# Mutating a nanobody against a putative partitioning-associated protein

The target, a putative partitioning-associated protein from Gammaproteobacteria: MITDIDSIGIVTPVAFKEMLATGNVESASIQVSEKGLIIVLQLGASTRILGRSRGGARCFHSVDGAASVLLQHGIYQFNVDVEGWLPRTLTRNKGRSLLGKASDDL

The starting nanobody, numbered sequentially rather than by an antibody scheme: DVQLVESGGGSVQAGGSLRLSCAASGRTDSIAIMAWFRQAPGKEREFVVAIFLIIDDTSYADSVKGRFTISVDNAKDTVYLQMNSLKPEDTAVYYCAALDVRKSRNLKYDYWGLGTQVTVSS

Structure prediction before any mutation:
């Protein structure tokens, strides 16, 4: 899990597309931060987080949302490291729970 | 596999225009990015423009923005490069490249054409 998102460099969506188009993205992954799921990019020897056009890291609430961005850019192979993340489908509020029961989840 | 064949190169005076074509053949249904690169004698190959086919978006090198336009005819599996306001600095061999999501485990272009010469005289 990434706990200091500000210490890692941000790449803008425009710069990301430029790096991808020039063959300079080595790999991509979906990882957990203190602010949600993020896309981490290996740009040569450099590690960067995909940002927003307005600045700051782009954060996602689901793996599906983050994966959709990667697929839209032609990145069909990537790692997902969700250590420290509790997905919405595993919370007590929606049903099946390791700590309690949900009558309509079975 | 995919084969890429460029055409449309030639000689033109500065200020002139040329239109390059890149015809793709073979198993083209998994191509996600098509791009143009160029290489002048004694220089490294440089990026010119790419089109991201899934999102229908483009990325241009700064040196060609406003002068070059990439377009696609999906019915013909052909990508075009319209080059306007040509300068002697645009003289190079132009290469078409394609990224295949089935093969591109390292996010590099998998297929390259043999190139077409563009010469811009002053």
């Amino acid at each position: 899990m990434i706990t200091d998102i500000d210490s890692i460099g941000i790449v803008t969506p425009v710069a990301f597309k430029e790096m991808l188009a020039t063959g300079n993205v080595e790999s991509a992954s979906i990882q957990v931060s203190e602010k949600g799921l993020i896309i981490v990019l290996q740009l040569g020897a450099s590690t960067r987080i995909l940002g927003r056009s307005r600045g700051g890291a782009r954060c996602f609430h689901s793996v599906d949302g983050a994966a959709s961005v990667l697929l839209q850019h032609g990145i069909y192979q990537f790692n997902v490291d969700v250590e420290g993340w509790l997905p919405r489908t595993l919370t007590r509020n929606k049903g099946r729970s390791l700590l309690g029961k949900a009558s309509d989840d079975l | 596999d995919v084969q890429l064949v460029e055409s449309g190169g030639g000689s033109v005076q500065a200020g002139g225009s040329l239109r390059l074509s890149c015809a793709a053949s073979g198993r083209t249904d998994s191509i996600a990015i098509m791009a143009w690169f160029r290489q002048a004698p004694g220089k490294e190959r440089e990026f010119v423009v790419a089109i991201f086919l899934i999102i229908d978006d483009t990325s241009y090198a700064d040196s060609v923005k406003g002068r070059f336009t990439i377009s696609v005819d999906n019915a013909k599996d052909t990508v075009y490069l319209q080059m306007n306001s040509l300068k002697p600095e645009d003289t190079a061999v132009y290469y078409c490249a394609a990224l295949d999501v089935r093969k591109s485990r390292n996010l590099k272009y998998d297929y390259w054409g043999l190139g077409t010469q563009v010469t811009v005289s002053s």

All structures and binding effects here are computed, not measured.

## 1. Candidate I55T, V101I, Y109E

In the binder, I55 (CDR2) rests on target Q72 and H73, and V101 (CDR3) on target G74 and Y76. Y109 (CDR3) packs against target A21 and hydrogen-bonds to its backbone.

This variant has far lower predicted affinity than the starting design, which is kept. No reliable pose emerges. Threonine offers less nonpolar surface and glutamate lacks tyrosine's ring and reach, so either could contribute.

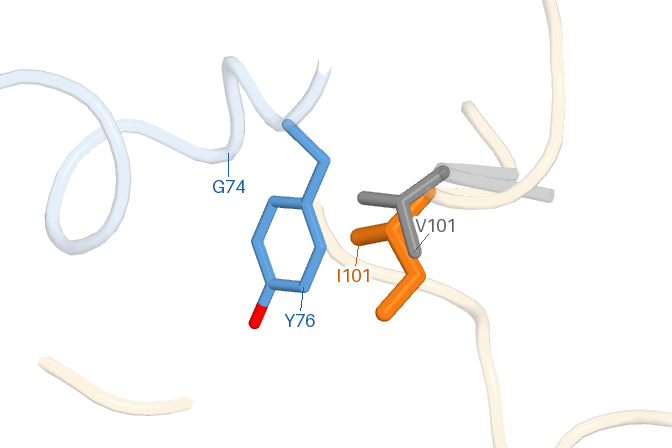
V101I near target G74 and Y76, overlaid on the earlier pose, with the old side chain gray, the new one orange and target residues blue. In every panel, a dashed line is a polar contact in that particular model; only those that persist from model to model count as bonds in the text.

## 2. Candidate S59M, L99R, N106L

These binder residues only graze the target: S59 (CDR2) at K17, E18 and A21, and in CDR3, L99 at G74 and N106 at V25 and E26.

The mutations are predicted to improve affinity and are carried forward. M59 packs against target K17 and E18, R99 hydrogen-bonds to the target's L20 backbone, and L106 settles against target L20, V25, S27 and I75. Binder S104 also takes over the hydrogen bond to target Q77 from binder R105. Covering a largely hydrophobic patch and reaching a backbone carbonyl plausibly both help.

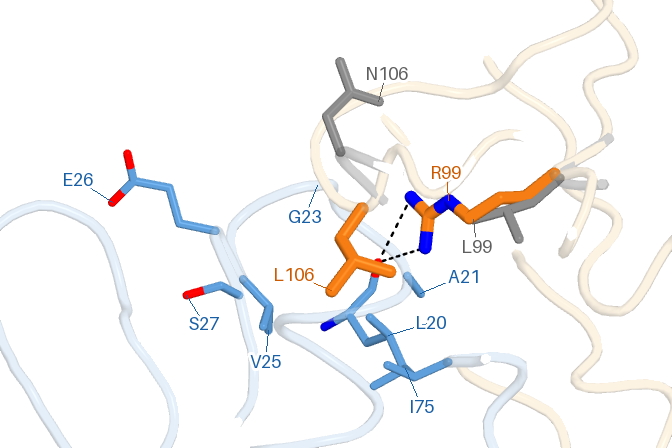
N106L and L99R near target L20, V25, S27 and I75, with the old binder overlaid on the new pose.

## 3. Candidate F52Y, I54L, L107F

In CDR2, F52 lies against target K17, L20 and A21, and I54 against target Q72. In CDR3, L107 contacts target N24, V25 and E26.

For this variant, predicted affinity declines sharply, and the mutations are dropped. The binding mode is uncertain. A hydroxyl at 52 may be costly to bury beside the target's nonpolar side chains.

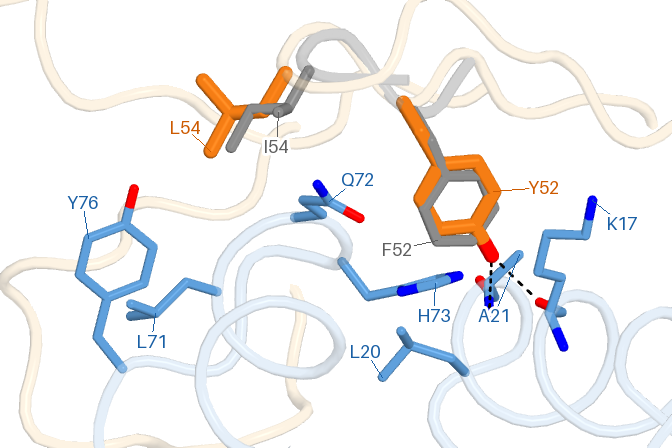
F52Y and I54L with target K17, L20, A21 and Q72.

## 4. Candidate I54W, R99N, L106R

Binder I54 touches target Q72, R99 bonds to the target's L20 backbone, and L106 covers the patch around target V25 and I75.

Computed affinity is far below that of the best design so far, candidate 2, which stands. W54 packs on target G74 and Y76, and R106 forms a salt bridge with target E26. However, the shorter N99 only brushes target G74, and the binder's hydrogen bond to target Q77 disappears. The new contacts apparently cannot repay the lost hydrogen bonds and leucine packing.

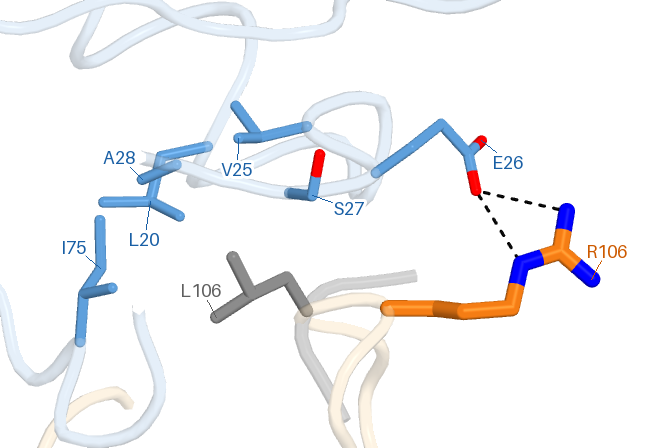
L106R with target L20, V25, E26 and I75.

## 5. Candidate I55L, D56G, L107Q

Binder I55 sits on target Q72 and H73, its CDR2 neighbor D56 has no consistent target contact, and L107 meets target N24, V25 and E26.

These mutations strengthen predicted binding and are adopted. L55 keeps the same partners, G56 stays clear of the target, and Q107 packs against target G23 and E26. Glutamine may suit this polar edge, and glycine may relax the loop, but the contacts do not clearly explain the gain.

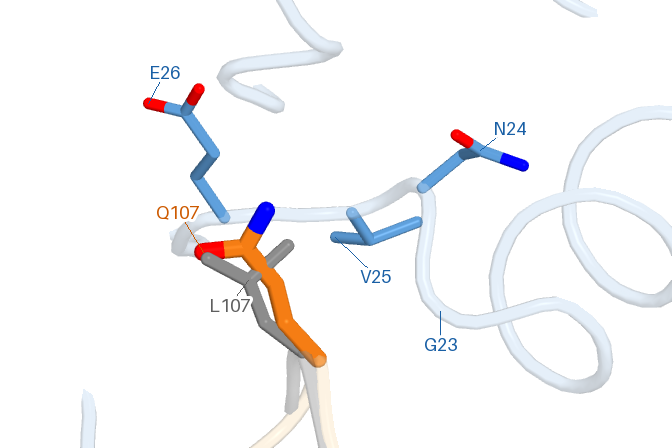
L107Q with target G23, N24, V25 and E26.

## 6. Candidate F52L, S104A, Y109N

Binder F52 lies on target K17, L20 and A21. In CDR3, S104 hydrogen-bonds to target Q77 and Y109 to the target's A21 backbone.

Here the modelled affinity falls steeply, so candidate 5 stays. No dependable complex is obtained. Removing the aromatic rings and the serine hydroxyl could cost both packing and hydrogen bonding.

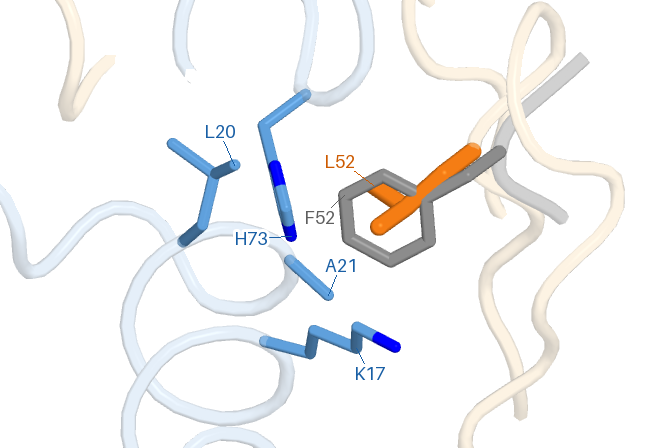
F52L with target K17, L20, A21 and H73.

## 7. Candidate I33V, V101A, Y109W

Binder I33 (CDR1) lightly touches target L20 and H73, V101 packs on target G74 and Y76, and Y109 engages target A21.

The variant's expected affinity is much lower than that of the best design so far, and it is discarded. Its placement is unresolved. Smaller side chains may leave gaps, while tryptophan, though aromatic, probably cannot reproduce tyrosine's hydrogen-bond geometry.

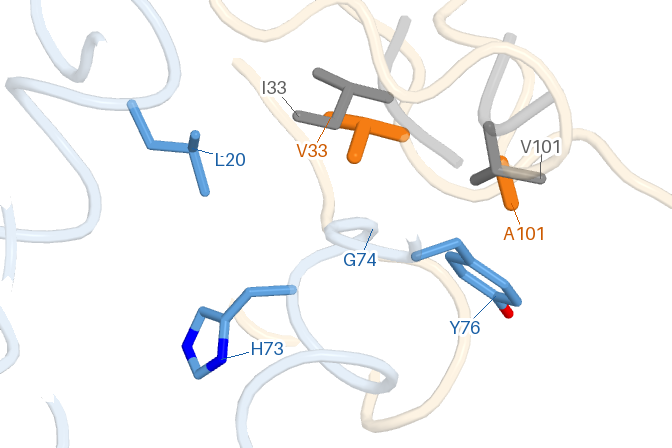
V101A and I33V with target L20, H73, G74 and Y76.

## 8. Candidate I54Q, L106I, Y109I

Binder I54 contacts target Q72, L106 meets target L20, V25, S27 and I75, and Y109 bonds to the target's A21 backbone.

The mutations are predicted to weaken affinity greatly and are not kept. No convincing pose results. Isoleucine's side chain cannot hydrogen-bond at 109, and its branching near the backbone may fit poorly at 106.

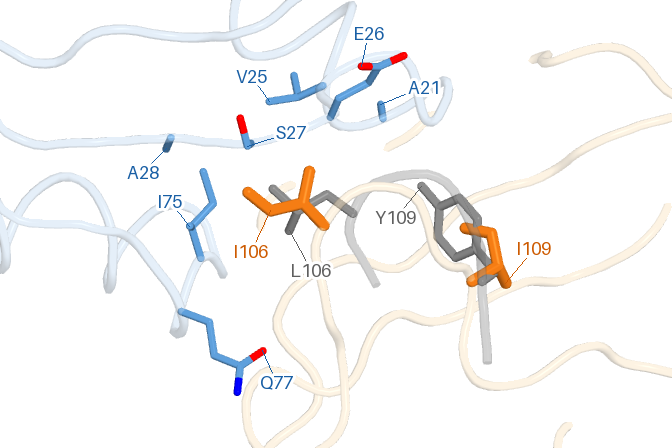
L106I and Y109I with target A21, V25, S27 and I75.

## 9. Candidate I54R, D57S, M59S

Within CDR2, I54 touches target Q72, D57 forms a salt bridge with target K17, and M59 packs on target V14, K17 and E18.

For this variant, predicted affinity improves, making it the best design so far. R54 packs against target Y76 and hydrogen-bonds to it, while S57 touches target K17 and S59 target E18. Binder Q107 gains a hydrogen bond to the target's G23 backbone and contact with target V25, although binder L106 leaves target L20. The new hydrogen bonds may outweigh the salt bridge, which is often worth little when exposed to water.

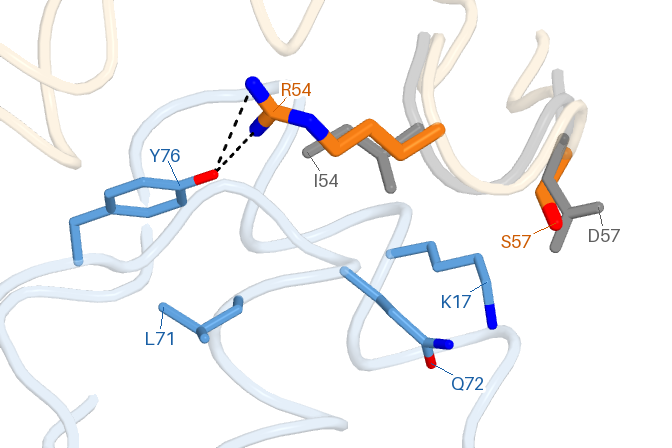
I54R and D57S with target K17, Q72 and Y76.

## 10. Candidate F52S, S57D, Q107V

Binder F52 spans target K17, L20, A21 and H73, and S57 touches target K17. Q107 bonds to the target's G23 backbone and packs on target V25 and E26.

Predicted affinity is far lower than for candidate 9, which is retained. The pose is uncertain. Since earlier designs accommodate D57, losing the ring at 52 or the amide at 107 is the likelier cause.

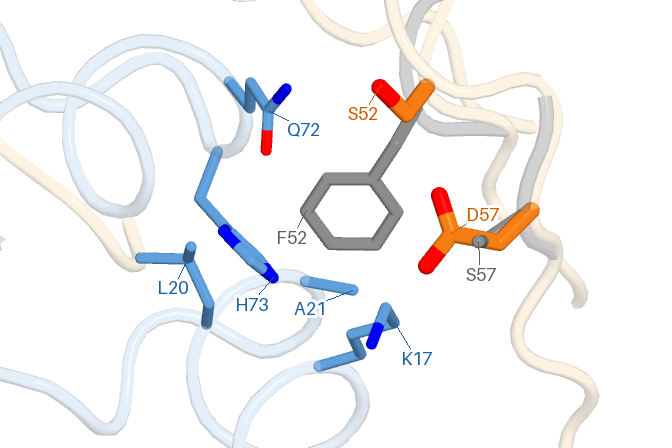
F52S and S57D near target K17, L20, A21 and H73, overlaid on the earlier pose.

## 11. Candidate A50D, S104N, Y109A

Binder A50 (CDR2) skims target A21, while S104 hydrogen-bonds to target Q77 and Y109 to the target's A21 backbone.

These mutations markedly weaken computed binding and are set aside. No credible arrangement is found. Placing a charge near target A21 while removing the tyrosine that covers it probably suits this nonpolar spot poorly.

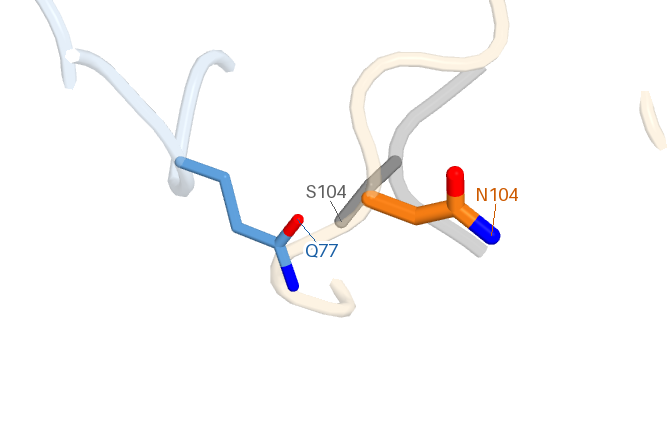
S104N near target Q77, overlaid on the earlier pose.

## 12. Candidate L55W, S57I, Y109K

Binder L55 rests on target Q72 and H73, S57 on target K17, and Y109 on target A21.

With this variant, expected affinity drops heavily, leaving candidate 9 in place. The complex cannot be modelled with confidence. Larger side chains may crowd CDR2, and flexible, charged lysine is probably a poor substitute for tyrosine.

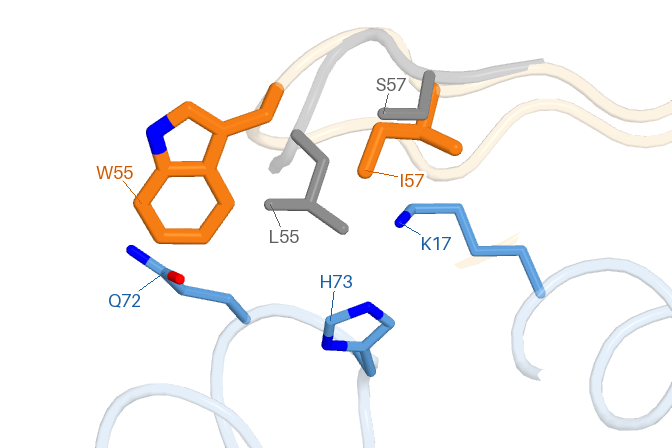
L55W and S57I near target K17, Q72 and H73, overlaid on the earlier pose.

## 13. Candidate L55N, V101F, Q107R

Binder L55 packs on target Q72 and H73, and V101 on target G74 and Y76. Q107 contacts target V25 and E26 and bonds to the target's G23 backbone.

The variant has lower predicted affinity than the best design so far and is not adopted. N55 scarcely touches its former partners, F101 keeps only target Y76, and binder F52 loses target A21. R107 gains a salt bridge with target E26 but gives up the backbone hydrogen bond. As in candidate 4, pairing with that glutamate seems insufficient to offset the losses.

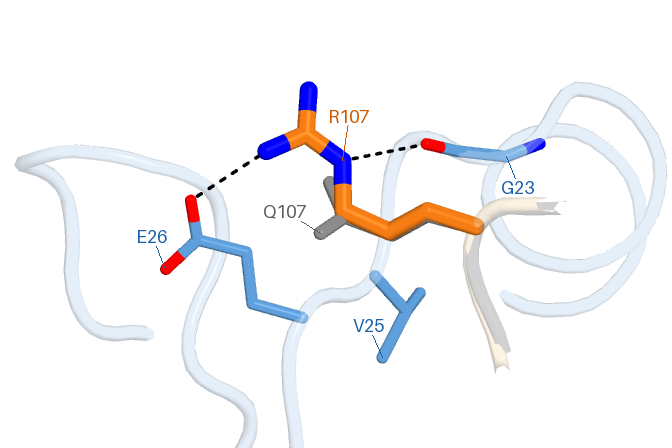
Q107R with target G23, V25 and E26.

## 14. Candidate R54Q, L55P, L106N

Binder R54 hydrogen-bonds to target Y76, L55 meets target Q72 and H73, and L106 covers target V25, S27 and I75.

The mutations are expected to reduce affinity substantially and are left behind. No well-defined pose appears. Proline may distort CDR2, and asparagine at 106 made only glancing contact in the starting design.

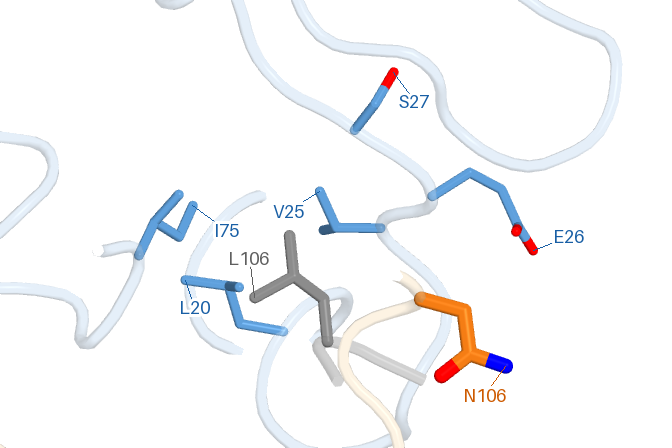
L106N with target V25, S27 and I75.

## 15. Candidate F52Q, S57Q, L106Y

Binder F52 lies across target K17, L20, A21 and H73, S57 touches target K17, and L106 fits against target V25, S27 and I75.

For this variant, modelled affinity declines severely, and candidate 9 remains. The binder's position is undetermined. Glutamine may be too polar at 52, and tyrosine too bulky at 106.

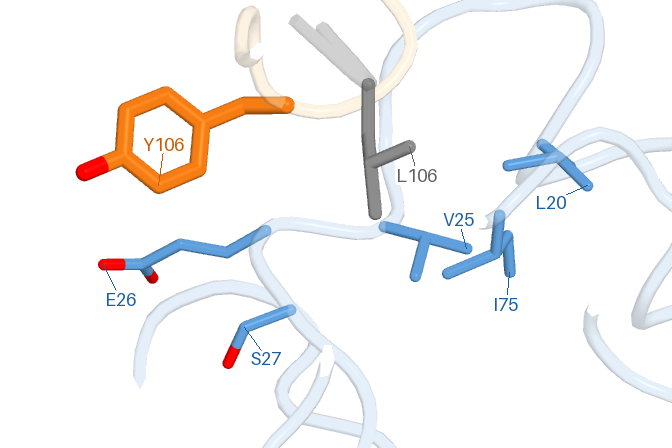
L106Y near target V25, S27 and I75, overlaid on the earlier pose.

## 16. Candidate F52L, L106G, Q107N

Binder F52 and L106 pack around target L20 and V25, respectively, and Q107 bonds to the target's G23 backbone.

Predicted affinity is far below that of the best design so far, and the variant is dropped. It yields no trustworthy pose. Every side chain shrinks, which could leave hydrophobic surface uncovered and the hydrogen bond out of reach.

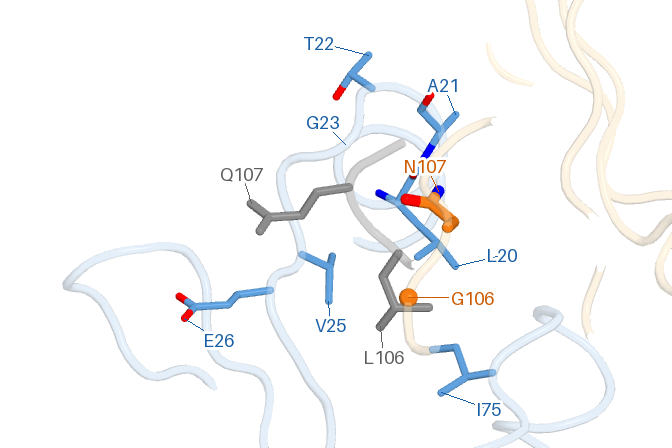
Q107N and L106G near target G23, V25 and I75, overlaid on the earlier pose.

## Final design and target preferences

Candidate 9 is the best overall, with a confidently modelled interface and far higher predicted affinity than the start. It carries I54R, I55L, D56G, D57S, L99R, N106L and L107Q, with position 59 back to serine.

Final sequence: DVQLVESGGGSVQAGGSLRLSCAASGRTDSIAIMAWFRQAPGKEREFVVAIFLRLGSTSYADSVKGRFTISVDNAKDTVYLQMNSLKPEDTAVYYCAARDVRKSRLQKYDYWGLGTQVTVSS

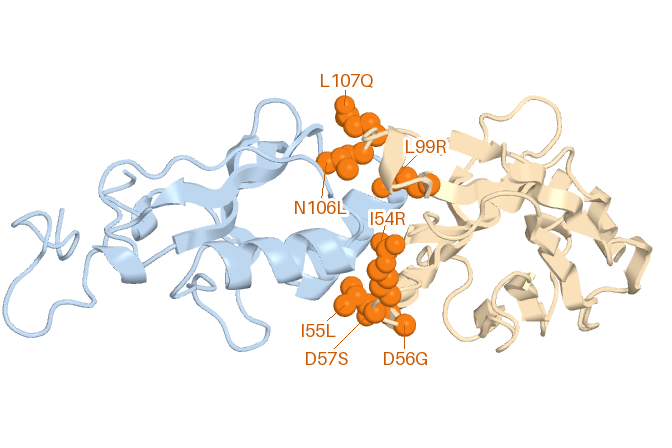
The final complex, with the target pale blue, the binder pale orange and side chains that differ from the start as orange spheres.

Because mutations always come in groups, single-position preferences are inferences. The predictions favor aromatic cover of the target helix around L20 and A21 by binder F52, Y109 and framework F47, the last never varied. Every candidate replacing F52 or Y109 loses a reliable pose.

They also favor medium-sized aliphatic side chains on the binder: L106 on target V25 and I75, L55 on Q72 and H73, and V101 on G74 and Y76. Polar groups do best where they can hydrogen-bond, with binder R99, Q107 and Y109 reaching the target backbone at L20, G23 and A21, respectively, R54 reaching target Y76, and S104 target Q77. Serine suffices at binder positions 57 and 59.

The predictions argue against changing the rings at binder positions 52 and 109, replacing its L106 with residues of different shape or polarity, and trading packing or backbone hydrogen bonds for a salt bridge to target E26.